# Designing a nanobody against a CdiI immunity protein domain

The target was a CdiI immunity protein domain-containing protein from Actinomycetes.

Target sequence: MTADPRAELLAVFDDLRALLSQPDNDFSWSSWFGADDALAEVDEISAAIRAARTAADLPKFEIRSLFVPTGPVQEVSLSSGWGARFLTLADRCDAALEATS

Starting nanobody, numbered sequentially along the chain: QVQLQESGGGLVQAGGSLRLSCAASERTSSIQAVGWFRQAPGREREFLAQINYVLNRAYYAESVKDRTTISRDNAKNTVYLEMNNLNADDTGIYFCAAKLIPEGPGEPYPYYWGQGTQVTVSS

The predicted pose of the binder on its target:
Amino acid sequence: MTADPRAELLAVFDDLRALLSQPDNDFSWSSWFGADDALAEVDEISAAIRAARTAADLPKFEIRSLFVPTGPVQEVSLSSGWGARFLTLADRCDAALEATS
Amino acid sequence: QVQLQESGGGLVQAGGSLRLSCAASERTSSIQAVGWFRQAPGREREFLAQINYVLNRAYYAESVKDRTTISRDNAKNTVYLEMNNLNADDTGIYFCAAKLIPEGPGEPYPYYWGQGTQVTVSS
């Protein structure tokens, strides 16, 4: 059975949301003001992924911008101690996006 | 260093609307994001909305998303917050904040807060 790329993107974003919700995150090294700011962005993108009817509807630029090297997720992950989880999430995200093309 | 000045607060009737301004000093080319926050007496500061200058996108707290708009006017170096259908729970001091591009690698993002503007909603 071929995995549903949209479902996998949503799973990646669920895991990201859980990590960003942890109380000990350090947002000083990112463009985010704090957890609420980061979660507002993640939740908006998740809603757009959920609403997409085709691959063309996916918010691919916004998804990639979150996960780029030295992007906001990587910076928070390093300053907060979950850099290895970021690498796993980024790999899953890239694979899911590749599967939509 | 950037300085931020909020304006547009004051007394508003329940059911009314507000439009706040956050004016940045002189040049804003290093700003990454501007956020709006509020604080009621005895409560923690609450995130309302942010505008990301790199993505040119706005994000909102779920509790206010349906009645709030954040926007920017690059020519005036100003970010606006509009909020409709105000009620007593919207009373508080409203702050803007900016996060700037770091000066170099391995440095934190500088951020600055405005002084705040009071909004009071009466019935």

Every structure and binding outcome here was predicted, not measured.

## Round 1: G106A/Y109V

In the binder's CDR3, G106 grazed target W29, while Y109 lay against target W29, S30 and S31 and shared a backbone-to-backbone hydrogen bond with S28. With G106A/Y109V, predicted affinity worsened, and the starting nanobody remained the working design. No reliable complex emerged. Valine may have covered the target loop poorly, but neither replacement was tested alone.

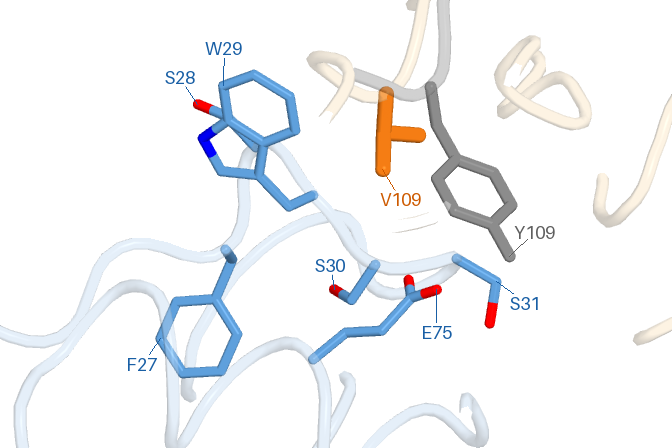
Y109V overlaid on the earlier pose, with the old side chain gray, the new one orange, and target F27 to S31 and E75 blue. These views use one predicted model apiece and draw its polar contacts as dashes; a bond that most other predictions lack is treated as absent in the text.

## Round 2: G35R/G106L/E107Y/Y109H

Binder G35, in CDR1, brushed target F33; binder G106 and E107 skimmed target W29, and Y109 lay along the same loop. This variant was a predicted regression from the working design and was dropped. Its placement was uncertain. Exchanging two glycines for bulky residues could have crowded the interface or distorted the binder.

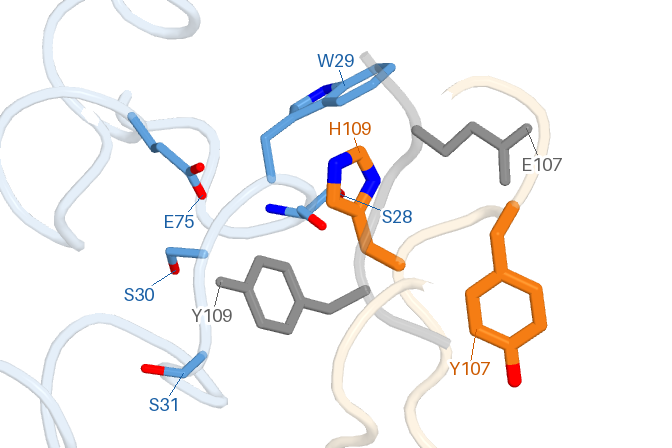
Y109H and E107Y overlaid on the earlier pose, near target S28 to S31 and E75.

## Round 3: G35Y

Binder G35, in faint contact with target F33, was now replaced alone. Modelled binding dropped, so glycine stayed. The variant found no dependable pose, which suggested too little room for an aromatic ring beside target F33.

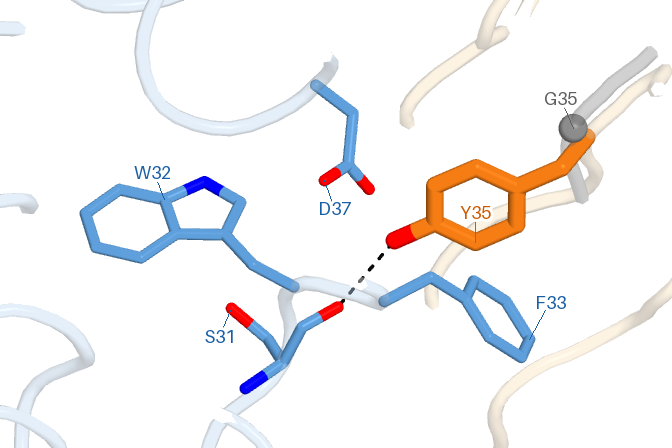
G35Y beside target S31, W32, F33 and D37.

## Round 4: A98L/K99L/P108L/Y109G

In CDR3, K99 hydrogen-bonded to the backbone of target F27, S30 and W32, while A98 only grazed target F33. Binder P108 rested on target S28 and W29, next to binder Y109. The variant was expected to bind less avidly than the working design and was set aside. It could not be placed with confidence. Leucine lacks the ammonium group with which lysine engages backbone carbonyls, one plausible cost among four simultaneous replacements.

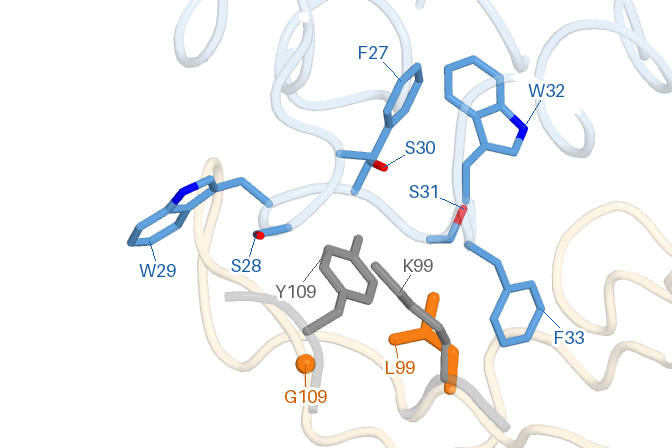
K99L and Y109G overlaid on the earlier pose, along target F27 to F33.

## Round 5: V34F/R57N/K99P/P108M

Binder V34 brushed target F33, R57 in CDR2 formed a salt bridge with target E62, and K99 and P108 held the target loop. Predicted affinity worsened, and none of the replacements was kept. There was no trustworthy pose to inspect. Proline would forfeit the lysine's hydrogen bonds and constrain CDR3, though the other replacements may also have mattered.

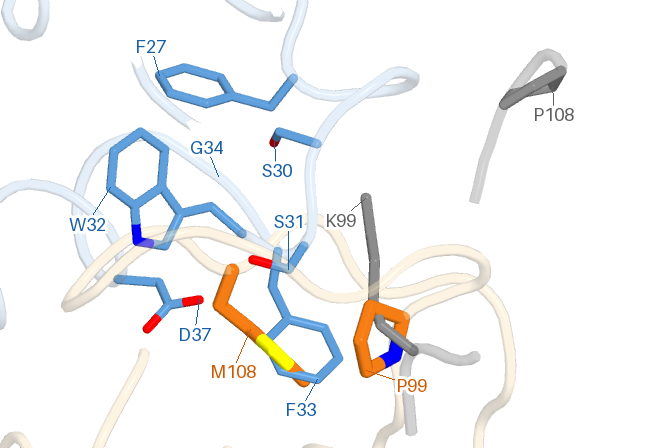
K99P and P108M overlaid on the earlier pose, near target F27, S30, W32 and F33.

## Round 6: Y59H

Binder Y59, in CDR2, lay against A40, E41 and E44 on a target helix. Y59H was a large predicted improvement and became the working design.

H59 still rested on target A40 and E41, and added hydrogen bonds to the backbone and side chain of target D37. Binder Q50 gained a hydrogen bond to the target S31 backbone and contact with F33. Meanwhile, binder L55 lost contact with target F61, and binder K65 lost its salt bridge to target E44. The smaller ring, with its hydrogen-bonding nitrogens, probably suited this acidic helix well enough to outweigh those losses.

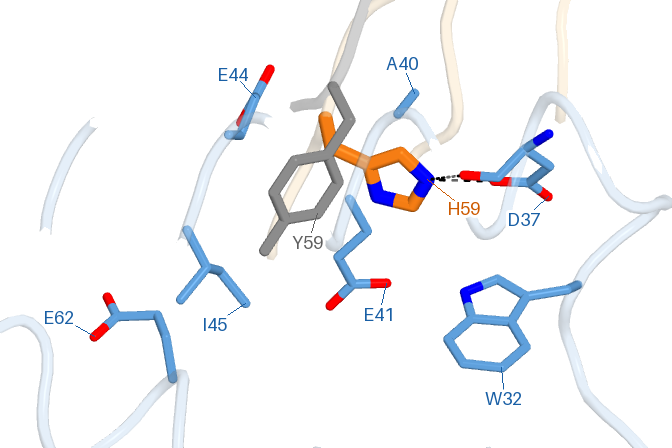
Y59H among target D37, A40, E41 and E44.

## Round 7: A33L/A97F/E107D/Y109F

Binder A33 skimmed target S31 and F33, and binder A97 sat against that same phenylalanine. Binder E107 grazed target W29, while Y109 followed target S28 to S31. Modelled binding fell sharply, so the working design stood. No convincing complex formed. Enlarging both alanines may have crowded target F33, but the cause was not isolated.

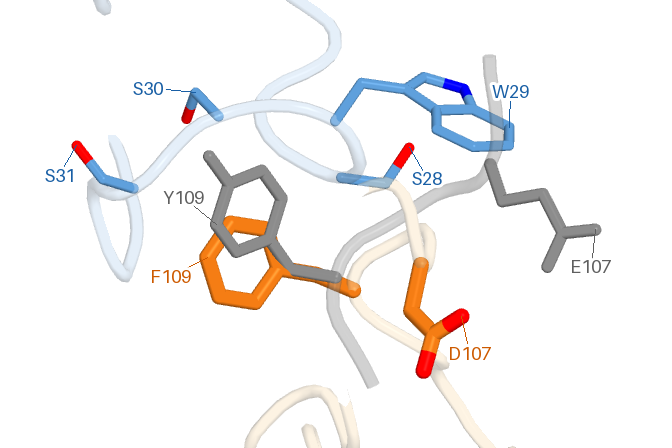
Y109F and E107D beside target S28 to S31.

## Round 8: V34H/R57D

Binder V34 lightly touched target F33. In the working design, R57 formed a salt bridge with target E41, leaned on F61 and E62, and hydrogen-bonded to S65. The variant was expected to bind far less avidly and was discarded. Its pose was unresolved. Aspartate would plausibly be repelled by the target's glutamates, although V34H may have contributed.

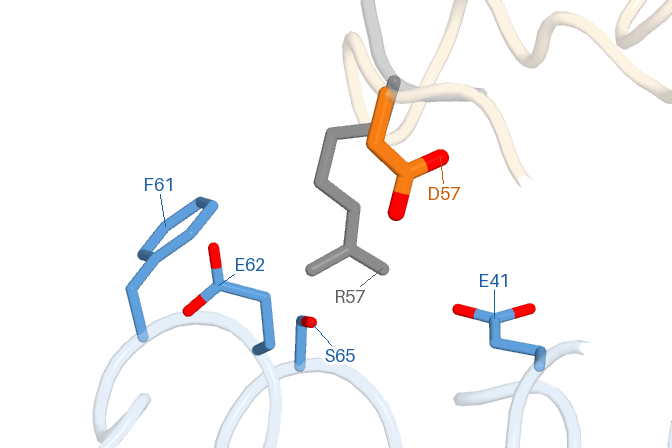
R57D overlaid on the earlier pose, facing target E41, F61, E62 and S65.

## Round 9: R57N

Here binder R57 alone, with its contacts to target E41, F61, E62 and S65, gave way to a neutral amide. Predicted affinity worsened greatly, and arginine stayed. Again no reliable pose appeared. Since no negative charge had been added, the loss of arginine's reach, positive charge or both seemed sufficient to do the damage.

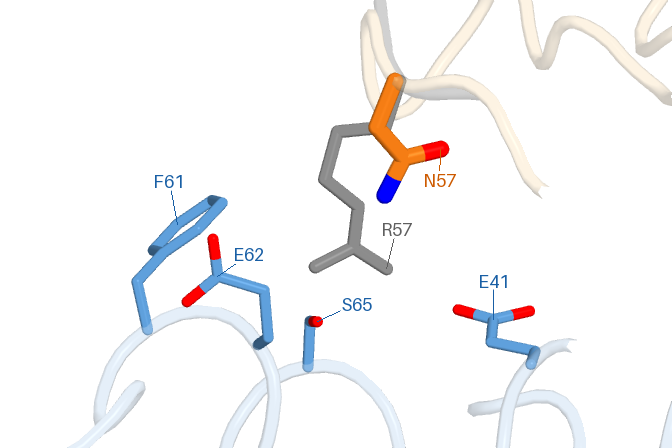
R57N overlaid on the earlier pose, facing target E41, F61, E62 and S65.

## Round 10: H59Y/Y109R

Binder H59, hydrogen-bonded to target D37, reverted to tyrosine, while Y109, along target S28 to S31, became arginine. The pair was a large predicted regression and was not carried forward. The complex could not be modelled confidently. Undoing round 6 was a likely cause, leaving the arginine's own effect unclear.

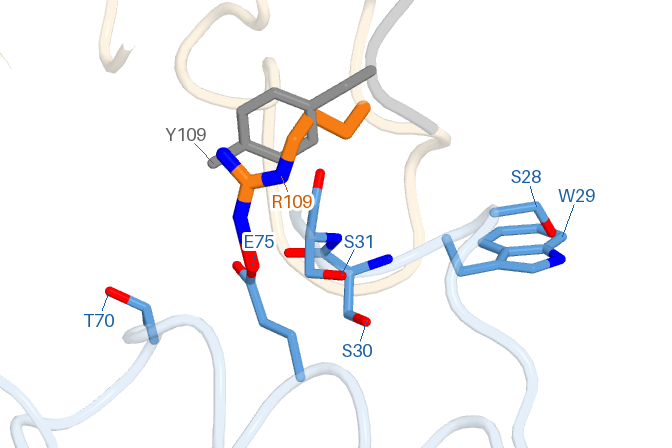
Y109R near target S28 to S31, T70 and E75.

## Round 11: N52H/G106S

Both binder positions made only glancing contact, N52 in CDR2 with target S31 and G106 with target W29. Modelled binding dropped steeply, and the working design was unchanged.

The new residues remained marginal, with H52 also grazing target E41. Elsewhere, binder F47 lost contact with target A40, and binder Q50 lost its hydrogen bond to the target S31 backbone. One or both replacements may have shifted neighbouring contacts, but their own contacts did not explain so large a fall.

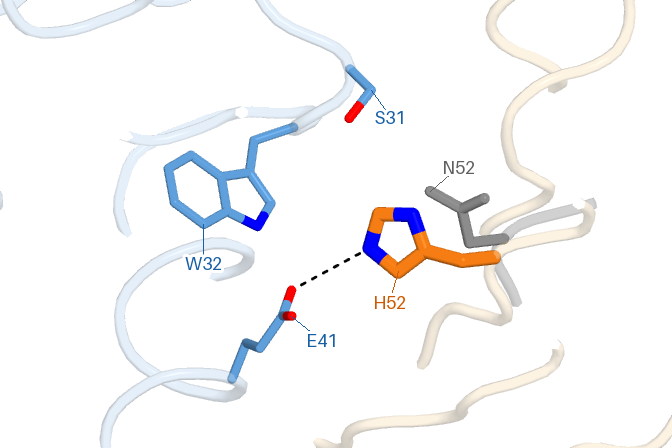
N52H near target S31, W32 and E41.

## Round 12: A33W

Binder A33, in CDR1, just reached target S31 and F33. With tryptophan there, the binder was expected to bind far less avidly, so alanine stayed. No credible pose was found, probably because the indole was too bulky for the space beside the target loop.

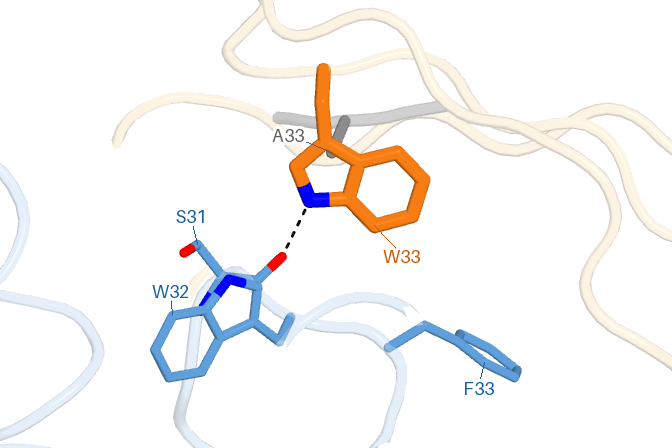
A33W beside target S31, W32 and F33.

## Round 13: A33N/Y109R

Binder A33 still brushed target S31 and F33, and binder Y109 lay along target S28 to S31. Predicted affinity improved, and both replacements joined H59 in the working design.

N33 settled against target S31 and F33. R109 kept the backbone bond to target S28, hydrogen-bonded to the backbone of W29 and S30, and formed a salt bridge with E75. Binder Q32 and K99 lost some packing against the loop. Asparagine may have filled a modest gap, while arginine offered the loop hydrogen-bond donors. Neither could be credited alone, though arginine was evidently tolerated in this setting.

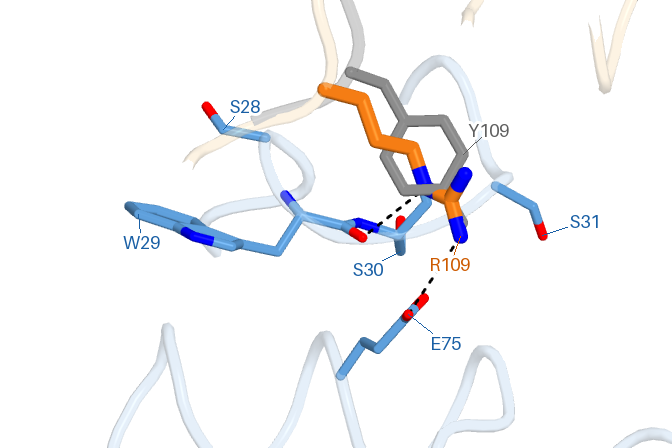
Y109R alongside target S28 to S31 and E75.

## Round 14: G35A/P105D/P108A/Y111I

Binder G35 grazed target F33, and P108 rested on target S28 and W29. Binder P105 and Y111, in CDR3, had no persistent target contact. The set was a predicted improvement and became the working design.

A35 and I111 both pressed against target F33, A108 preserved the proline's contacts, and D105 made no lasting contact. Binder R109 lost its hydrogen bonds to the backbone of target W29 and S30. A snugger hydrophobic pocket around target F33 was a plausible explanation, although no replacement was isolated.

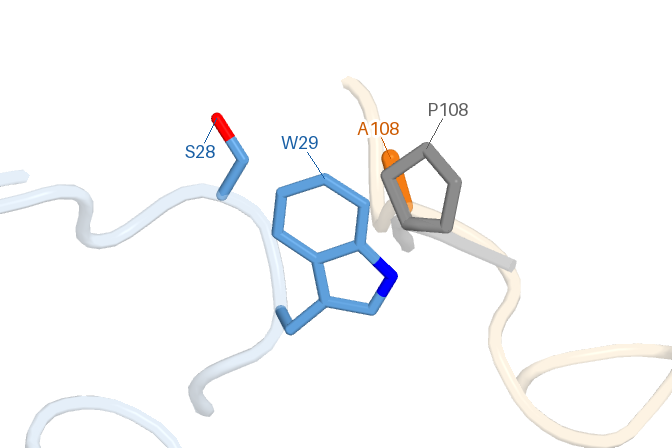
P108A against target S28 and W29.

## Round 15: A58S

Binder A58, in CDR2, skimmed target E44. Modelled binding held about steady with A58S, and the working design kept alanine. Serine made the same faint contact, so its hydroxyl apparently added little.

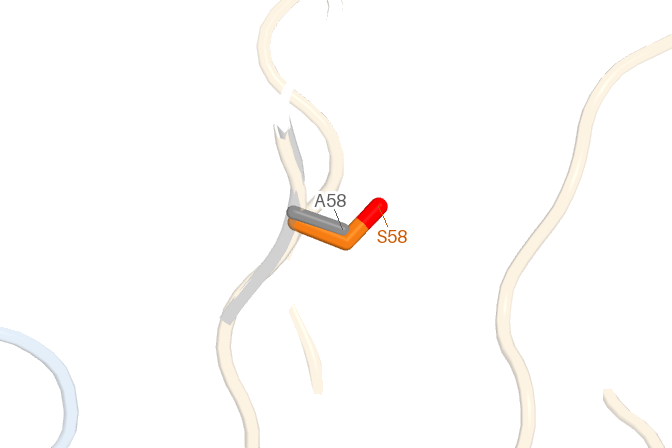
A58S, with no target residue close enough to be drawn.

## Round 16: S29L/H59Y/A108G/R109K

Binder S29, in CDR1, had no stable target contact, whereas H59 hydrogen-bonded to target D37. Binder A108 and R109 together covered target S28 to S30. The variant was expected to bind less avidly than the working design and was dropped.

Y59 lay on the helix without the bonds to target D37, and G108 only brushed the loop. K109 retained the arginine's contacts, while L29 remained uninvolved. Among other shifts, binder Q50 exchanged its contacts with target S31 and F33 for a hydrogen bond to E41. This resembled round 6 in reverse, making H59Y a likely contributor.

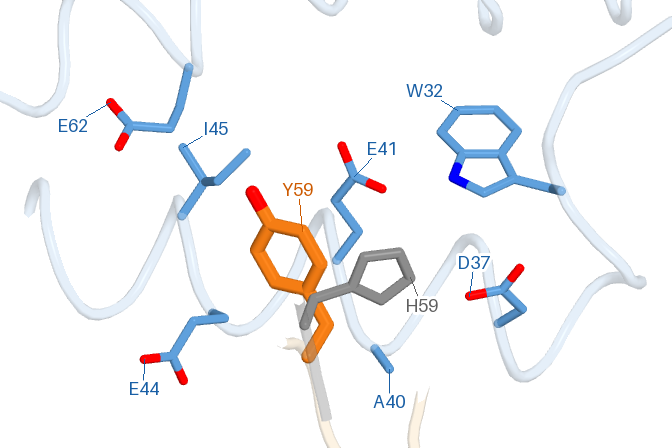
H59Y among target D37, A40, E41 and E44.

## Round 17: R109T

Binder R109 shared a backbone hydrogen bond with target S28 and lay across W29 and S30. With R109T, predicted affinity worsened greatly, so arginine was retained.

Threonine kept that bond and added hydrogen bonds to the backbone of target S28 and S30, but lost the packing on W29 and S30. Binder N33 traded packing on target S31 for a hydrogen bond to its backbone, while binder Q50 lost its own bond there. The new polar contacts apparently could not replace the coverage of a long side chain.

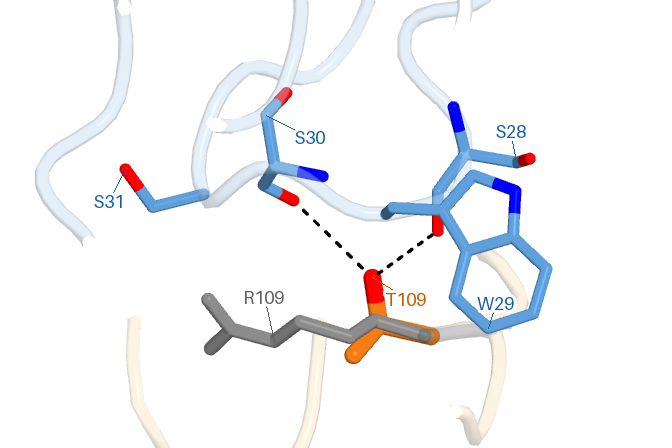
R109T beside target S28 to S31.

## What this target wants from a binder

The best design came from round 14 and was predicted to bind far better than the starting nanobody. It carried A33N/G35A/Y59H/P105D/P108A/Y109R/Y111I.

Final sequence: QVQLQESGGGLVQAGGSLRLSCAASERTSSIQNVAWFRQAPGREREFLAQINYVLNRAHYAESVKDRTTISRDNAKNTVYLEMNNLNADDTGIYFCAAKLIPEGDGEARPIYWGQGTQVTVSS

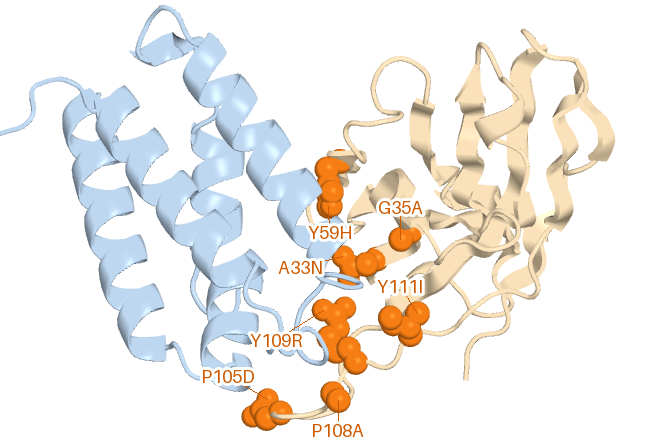
The final complex, with the target pale blue, the binder pale orange, and side chains that differ from the start as orange spheres.

The predictions favored a close-fitting pocket for target F33, formed by binder N33, A35, F37, A97, K99 and I111. Modest side chains suited positions 33 and 35, where tryptophan and tyrosine, respectively, each lowered predicted binding on their own.

On the target's acidic helices, they favored histidine at binder position 59, hydrogen-bonding to target D37, and a long, positive arginine at 57 near target E62. Binder Q50 linked target D37 to the loop, with framework F47 and Y60 also meeting the helix.

Along the target loop, the favored designs kept binder K99 bonded to the backbone and a long side chain at 109 lying over target W29 and S30. The evidence for K99 was less direct, since it was only replaced alongside other residues.

The predictions argued against large aromatics at binder positions 33 and 35, asparagine or aspartate at 57, a return to tyrosine at 59, and shortening 109 to threonine.